# Edits to a minibinder against a DUF3990 domain-containing protein

The target is a DUF3990 domain-containing protein from Neisseriales.

Target sequence: MKNLDIYHGTSKENAQNIISVGFKKSLNGDEYLGSGVYFFIEGVCCPITAGKRWAGSKYKNSAIAVIKAKINKEDCEILDLRVDENIKKFNAYKEYFYEKLKEENIALEIFPERRSNWGDKYKIANFIIDHAEIDVLIKNEHFPEVGCQLEQEQKIRAKVENCTIANVTNQSKILYTSVLML

Starting binder sequence: SKTLRELMEEAREARENGDMEEFMDNLVKILLKKFALEKSGDMDDEEKADAKAAAAFVFRAMMNL

Backbone model:
Amino acid sequence: MKNLDIYHGTSKENAQNIISVGFKKSLNGDEYLGSGVYFFIEGVCCPITAGKRWAGSKYKNSAIAVIKAKINKEDCEILDLRVDENIKKFNAYKEYFYEKLKEENIALEIFPERRSNWGDKYKIANFIIDHAEIDVLIKNEHFPEVGCQLEQEQKIRAKVENCTIANVTNQSKILYTSVLML
Amino acid sequence: SKTLRELMEEAREARENGDMEEFMDNLVKILLKKFALEKSGDMDDEEKADAKAAAAFVFRAMMNL
Repeated sequence: MKNLDIYHGTSKENAQNIISVGFKKSLNGDEYLGSGVYFFIEGVCCPITAGKRWAGSKYKNSAIAVIKAKINKEDCEILDLRVDENIKKFNAYKEYFYEKLKEENIALEIFPERRSNWGDKYKIANFIIDHAEIDVLIKNEHFPEVGCQLEQEQKIRAKVENCTIANVTNQSKILYTSVLML
Repeated sequence: SKTLRELMEEAREARENGDMEEFMDNLVKILLKKFALEKSGDMDDEEKADAKAAAAFVFRAMMNL
């Protein structure tokens, strides 16, 4: 059985709540990768460090924690967007989806509302991810929150990625959780 | 209108025939049908099972393009 270790940085208070009642789906406005809970995983940087920095940036006046969880990869439908061929396949399907919507004159308003106000820019990609029931979506990203203190303070962005994330859309696939640090 | 099972069968036939345009058309129809059924709130247990199978079918088909 091959497990994926996933790490979530948050406040100590939120971590205690998550351990008792579970994760709530992330709606931090960037749902271009589907709905779900976003985690850091091993890849571009140490995911524990990314989790600490994320939590420190988001909860500046609170004690922070990093939650470790595990997913059995063999039980999950995983879309790994670090692999070029997967990107090509997803984009091909997405483009054909848009062509079909246009051909059938299907209004974008019928698709699920998102917390984000990005209009239709992300609606179809998010729809595909969620409704093809992709359990985990993996991508390298850059977040200022994962950067050094100056990057966080000035919200400095770059195109060179600084972390690897997993969006876990199906919480039933998480084997269990524990708190790594307070 | 066609069921999720009928749409999946048509997609399989299109793939066997090498008709990629029809195959992709059916894959899109499957997700749209699944969404319409879920939005209606009327699915029985068989339709719920079909919806789950349809989602897996589309993902695996997409990843084998």

All structures and binding outcomes described here are computed, not measured.

## Round 1

The starting binder, the first parent, receives L to M at position 27 and A to Y at position 55. Predicted binding is greatly reduced. In the parent, binder L27 in helix 2 makes a backbone hydrogen bond to target Y93, and binder A55 in helix 3 rests against target A132 and E133. The variant cannot be placed reliably, perhaps because tyrosine overfills the alanine's space, though the edits are not separated.

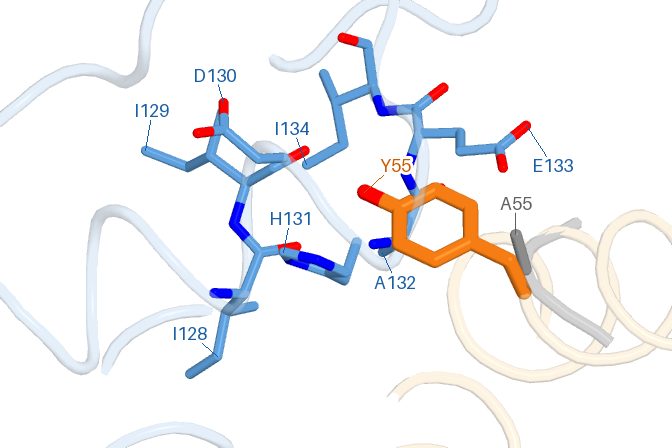
A to Y at position 55, overlaid on the parent's pose near target A132 and E133, with the old side chain gray, the new one orange and target residues blue. Throughout, dashed lines are the polar contacts of just the one model drawn; the discussion ignores those that don't recur across predictions.

## Round 2

The edit A to S at position 56, in helix 3, is favored by the calculation. The alanine has no consistent partner, whereas the serine grazes target E77. A hydroxyl may suit that acidic neighbor, but so light a contact explains little. This variant becomes the parent.

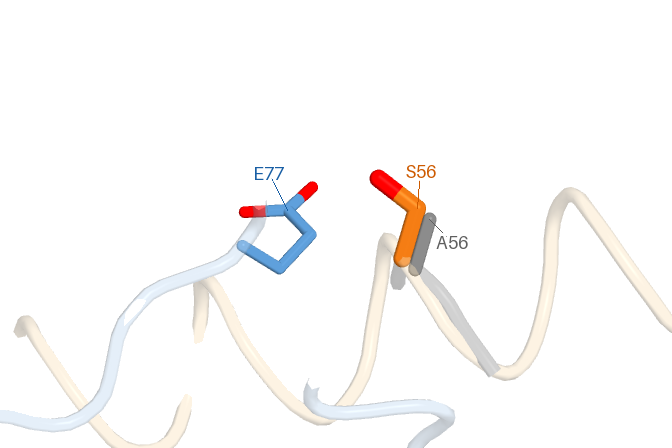
A to S at position 56, shown with target E77.

## Round 3

Combining M to Y at position 24 with L to V at position 31 is predicted to destabilize the complex severely. Both sites lie in helix 2, where the methionine meets target Y93 and Y96 and the leucine meets target Y93, F97 and H131. No dependable binding arrangement emerges. Either added bulk at 24 or shorter reach at 31 could spoil the fit to this aromatic surface.

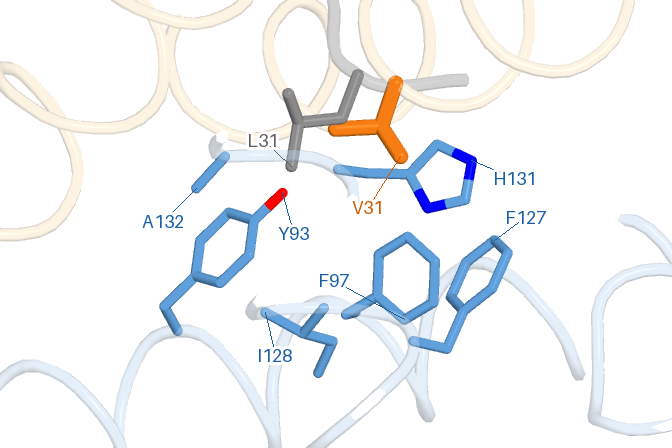
L to V at position 31, near target Y93, F97 and H131.

## Round 4

With F to H at position 35, in helix 2, predicted binding is improved. Histidine keeps the phenylalanine's packing against target F127 and H131 and adds a hydrogen bond to H131, which binder K34 now also leans against. The gain plausibly comes from a ring that can both pack and hydrogen-bond. The edit is carried forward.

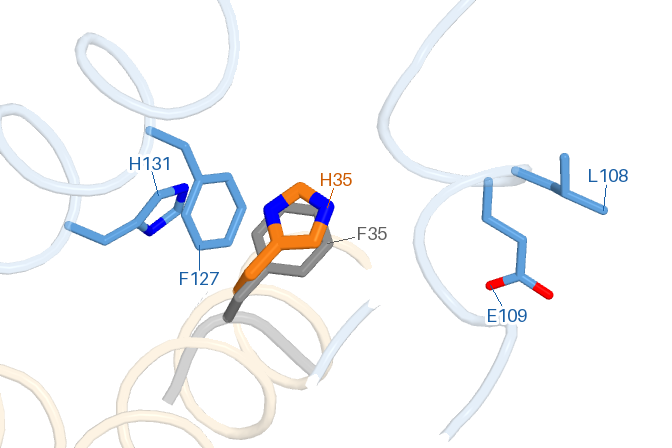
F to H at position 35, beside target F127 and H131.

## Round 5

The pair L to V at position 32 and A to L at position 55 comes out far behind in the prediction. The parent's L32 reaches target F97 and F127, while its A55 sits against target A132 and E133. The variant's placement is uncertain. Valine may fall short of the rings, leucine may crowd its site, or both.

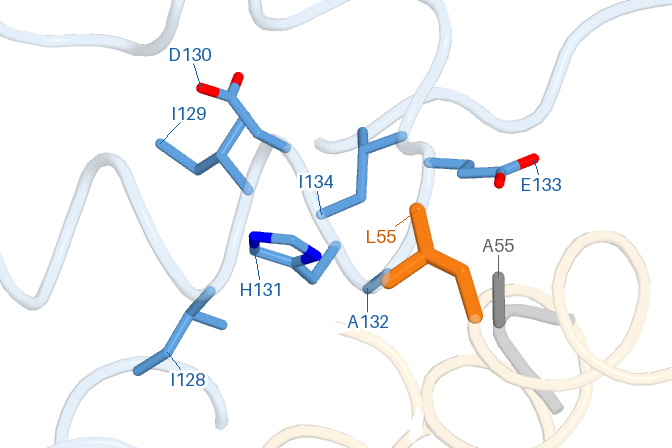
A to L at position 55, overlaid on the parent's pose by target A132 and E133.

## Round 6

Changing V to F at position 28, in helix 2, is disfavored by the calculation. Valine touches target Y93, Y96, F97 and K100; phenylalanine gives up both tyrosines and reaches target L101. Binder L32 loses target F97, and binder D25 gains a backbone hydrogen bond to target Y96 but approaches the like-charged target E104. The larger ring appears to disturb the surrounding fit.

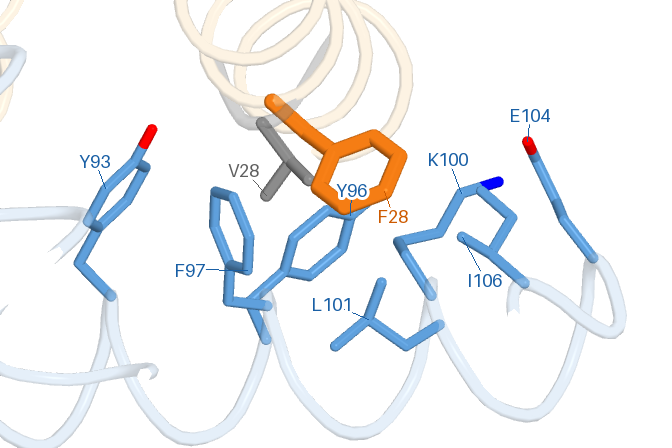
V to F at position 28, among target Y93, Y96, F97, K100 and L101.

## Round 7

Together, V to W at position 28 and F to R at position 59 sharply reduce predicted binding. Tryptophan likewise trades target Y93 and Y96 for L101, and hydrogen-bonds to target E104. In helix 3, arginine gains a salt bridge to target E77 and a hydrogen bond to the target A132 backbone, but loses the phenylalanine's contact with target I134. Binder L27 and L31 also lose interactions with target Y93, suggesting that new polar bonds do not repay the disrupted packing.

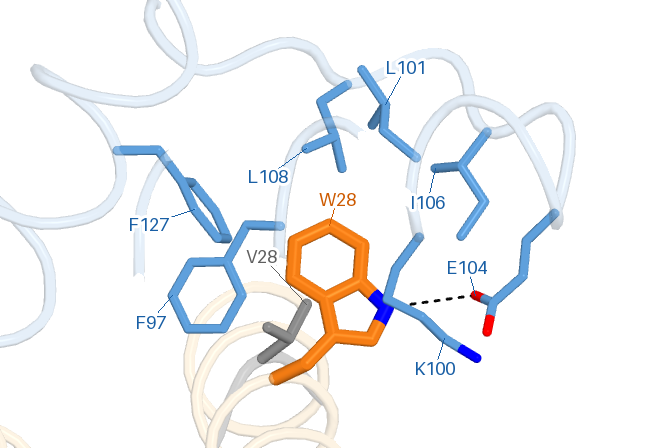
V to W at position 28, near target F97, K100, L101 and E104.

## Round 8

On its own, L to A at position 32 is predicted to destabilize the complex greatly. The leucine spans target F97 and F127, and without it the binder finds no well-defined position. A methyl group probably cannot cover this hydrophobic patch, a reading consistent with the valine in round 5.

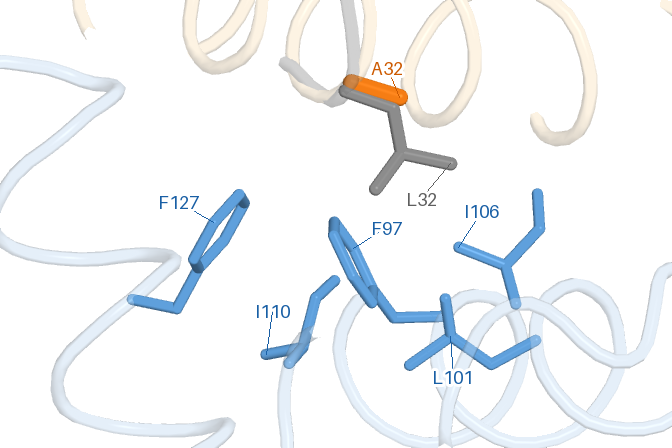
L to A at position 32, overlaid on the parent's pose near target F97 and F127.

## Round 9

The calculation strongly disfavors L to A at position 31 combined with M to K at position 62. Binder L31 ordinarily nestles among target Y93, F97, I128 and H131, and binder M62 in helix 3 lies against target F90 and Y93. The variant yields no trustworthy complex. Removing hydrophobic bulk and bringing a charge to a nonpolar contact could each be costly.

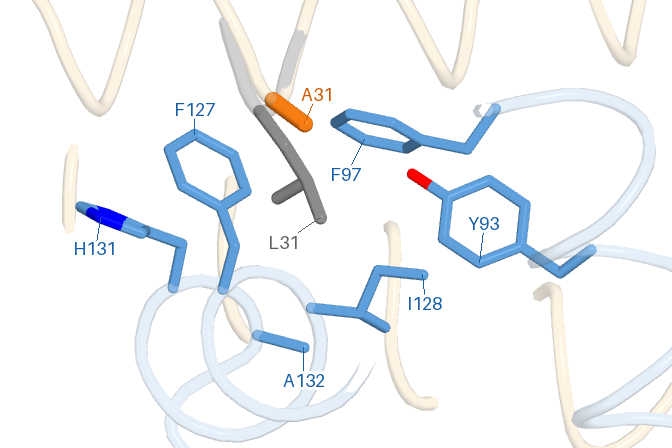
L to A at position 31, overlaid on the parent's pose among target Y93, F97, I128 and H131.

## Round 10

After K to E at position 52, in helix 3, predicted binding is much reduced. The lysine only brushes target E133, yet the glutamate variant cannot be docked with confidence. Repulsion between the two acids is plausible, although the faint original contact does not explain so large a loss.

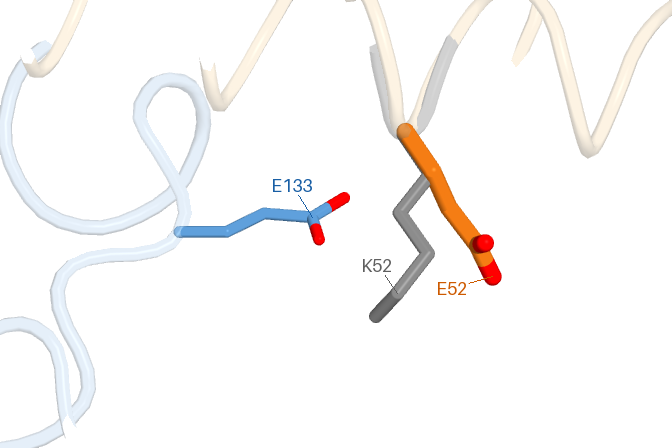
K to E at position 52, overlaid on the parent's pose beside target E133.

## Round 11

The edit R to K at position 60, in helix 3, leaves predicted binding essentially unchanged. Both side chains make only glancing contact with target E77, so exchanging one positive group for another seems to matter little. The parent keeps its arginine.

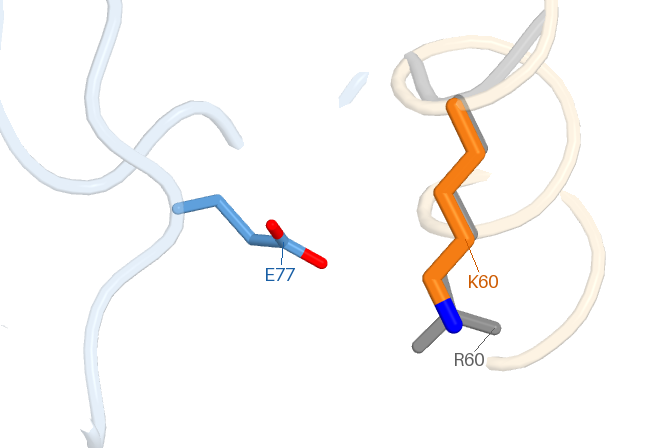
R to K at position 60, shown with target E77.

## Round 12

A variant with L to F at position 27 and R to K at position 60 falls far behind in the prediction. Like leucine, phenylalanine packs against target Y93 and makes a backbone hydrogen bond to it, while position 60 loses its marginal touch on target E77. Since the lysine alone is neutral, the phenylalanine is the likelier cause, but the contacts do not show why.

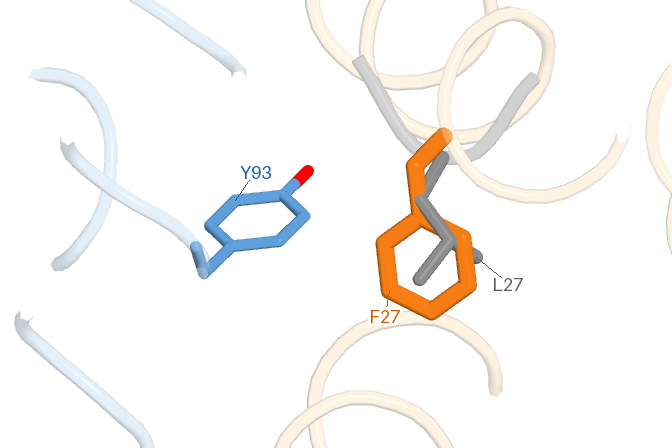
L to F at position 27, beside target Y93.

## Round 13

Pairing L to M at position 27 with E to R at position 38 is predicted to stabilize the complex. Methionine preserves the leucine's interactions with target Y93. Further along helix 2, the glutamate sits near the like-charged target E133, whereas arginine forms a salt bridge with target D130 and lies against target H131. Replacing repulsion with attraction is a reasonable explanation, but neither edit is tested alone. Both enter the parent.

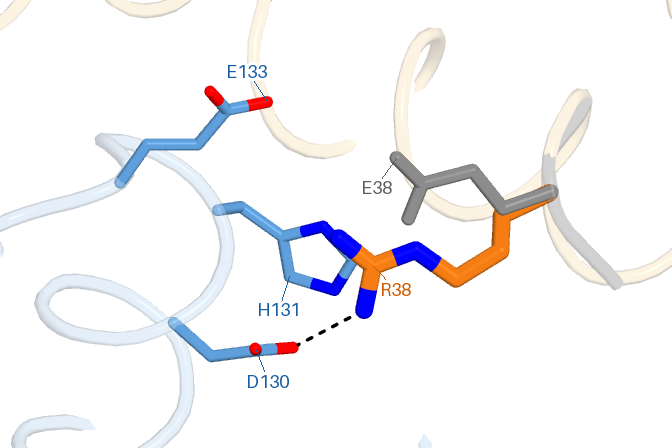
E to R at position 38, near target D130, H131 and E133.

## Round 14

Predicted binding is reduced by V to F at position 28 together with K to R at position 29. Phenylalanine again loses target Y96, this time reaching target L101 and I106, while binder E21 and D25 pick up contacts with Y96. Arginine adds a salt bridge to target E104 but, like lysine, stays near the positive target K100. The resemblance to round 6 points to bulk at position 28.

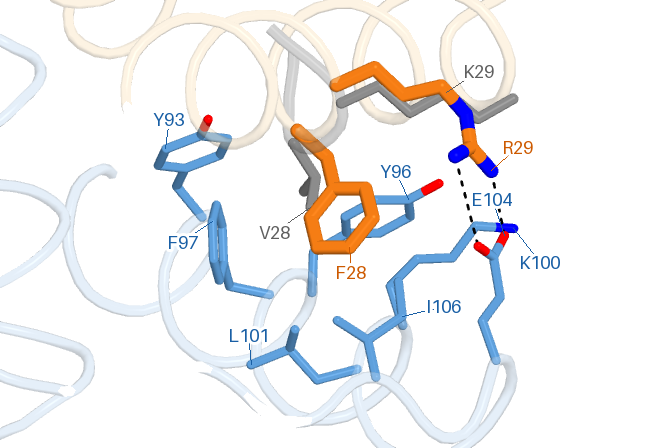
V to F at position 28 and K to R at position 29, near target Y96, F97, K100 and E104.

## Round 15

The edits D to S at position 25 and F to H at position 59 are heavily disfavored by the calculation. In helix 2, serine forfeits the aspartate's salt bridge and scarcely reaches target K100. Histidine keeps the phenylalanine's contacts with target E77 and I134 and adds a hydrogen bond to E77, but loses target I78. Either the missing charge pair or the thinner hydrophobic packing may be responsible.

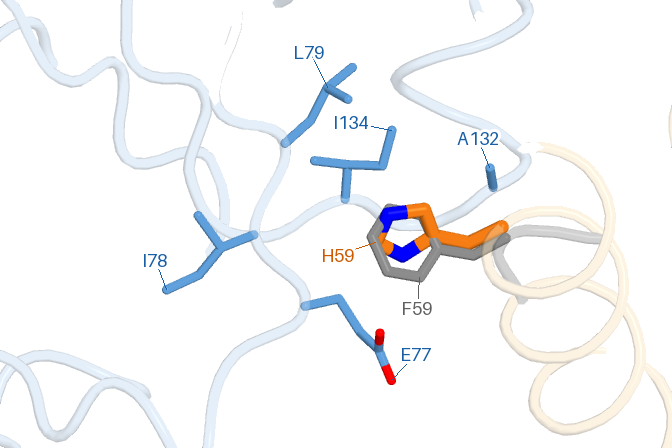
F to H at position 59, near target E77, I78 and I134.

## Round 16

With A to V at position 55 alone, predicted binding is steeply reduced. Alanine fits against target A132 and E133, while the valine variant has no reliable placement. The site apparently lacks room for even modest branching, which also fits the tyrosine and leucine variants in rounds 1 and 5.

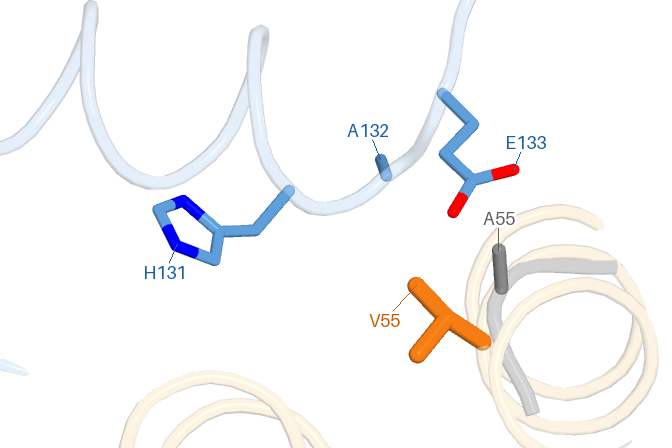
A to V at position 55, beside target H131, A132 and E133.

## Round 17

Changing V to K at position 58, in helix 3, is predicted to destabilize the complex drastically. The valine rests on target Y93, and the calculation cannot settle on a position for the lysine variant. A long, charged side chain is probably poorly accommodated among the nonpolar binder residues surrounding that tyrosine.

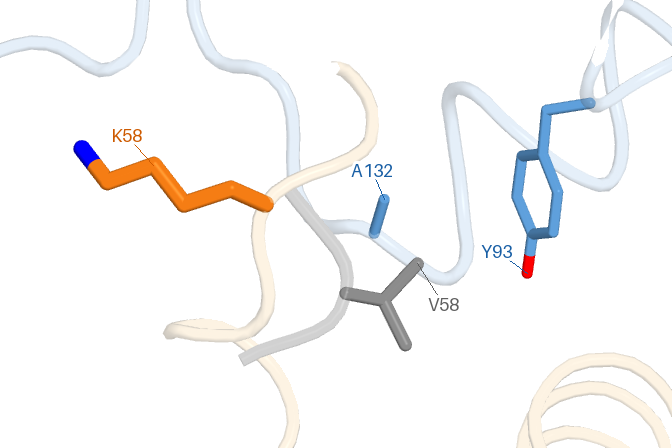
V to K at position 58, overlaid on the parent's pose near target Y93 and A132.

## Round 18

By itself, K to R at position 29 comes out about level in the prediction. Arginine gains the salt bridge to target E104 but remains close to the like-charged target K100, and the parent is retained. This supports attributing the loss in round 14 to the phenylalanine.

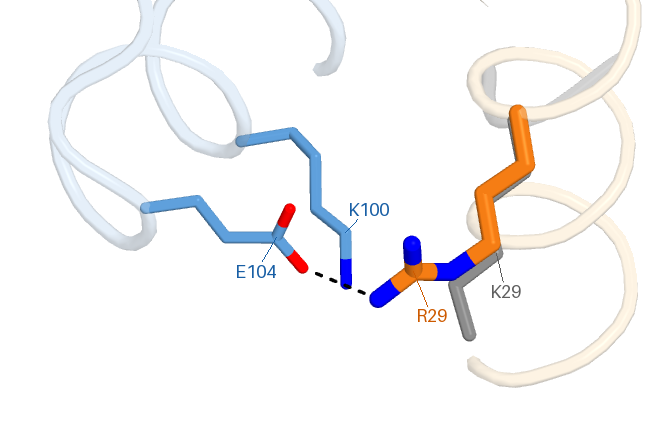
K to R at position 29, shown with target K100 and E104.

## Final design

The best design is the parent established in round 13, far ahead of the start in the prediction. It carries L to M at position 27, F to H at position 35, E to R at position 38 and A to S at position 56, and its interface is modelled with confidence.

Final binder sequence: SKTLRELMEEAREARENGDMEEFMDNMVKILLKKHALRKSGDMDDEEKADAKAAASFVFRAMMNL

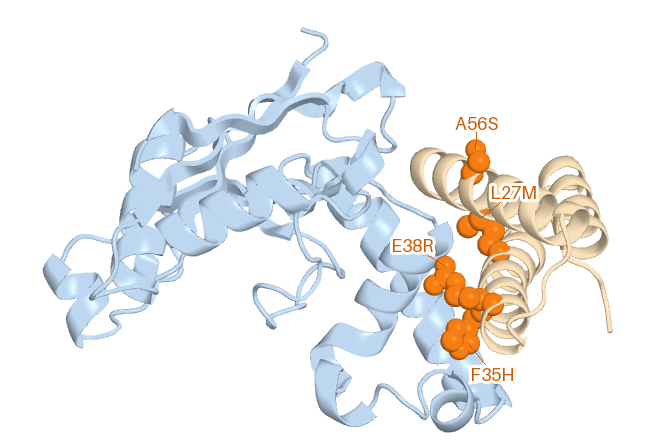
The whole final complex, with the target pale blue, the binder pale orange and side chains that differ from the start as orange spheres.

## What the target wants from a binder

The predictions favor a closely fitted hydrophobic face, formed by binder positions 24, 27, 28, 31, 32, 58 and 62, against target F90, Y93, Y96, F97 and F127. Single edits support keeping valine at 28 and 58, leucine at 32 and, opposite target A132 and E133, alanine at 55. Support for binder M24, L31, F59 and M62, and for binder D25 opposite target K100, rests on paired edits.

Around this face, the predictions favor matched polar groups: histidine at 35 beside target H131, serine at 56 near target E77, lysine over glutamate at 52, and arginine at 38 facing target D130, the last tested only with methionine at 27. They disfavor aromatic bulk at 28 and probably 27, enlargement at 55, shortening at 32 and lysine at 58. An extra salt bridge or hydrogen bond does not guarantee better predicted binding, particularly when hydrophobic packing is lost.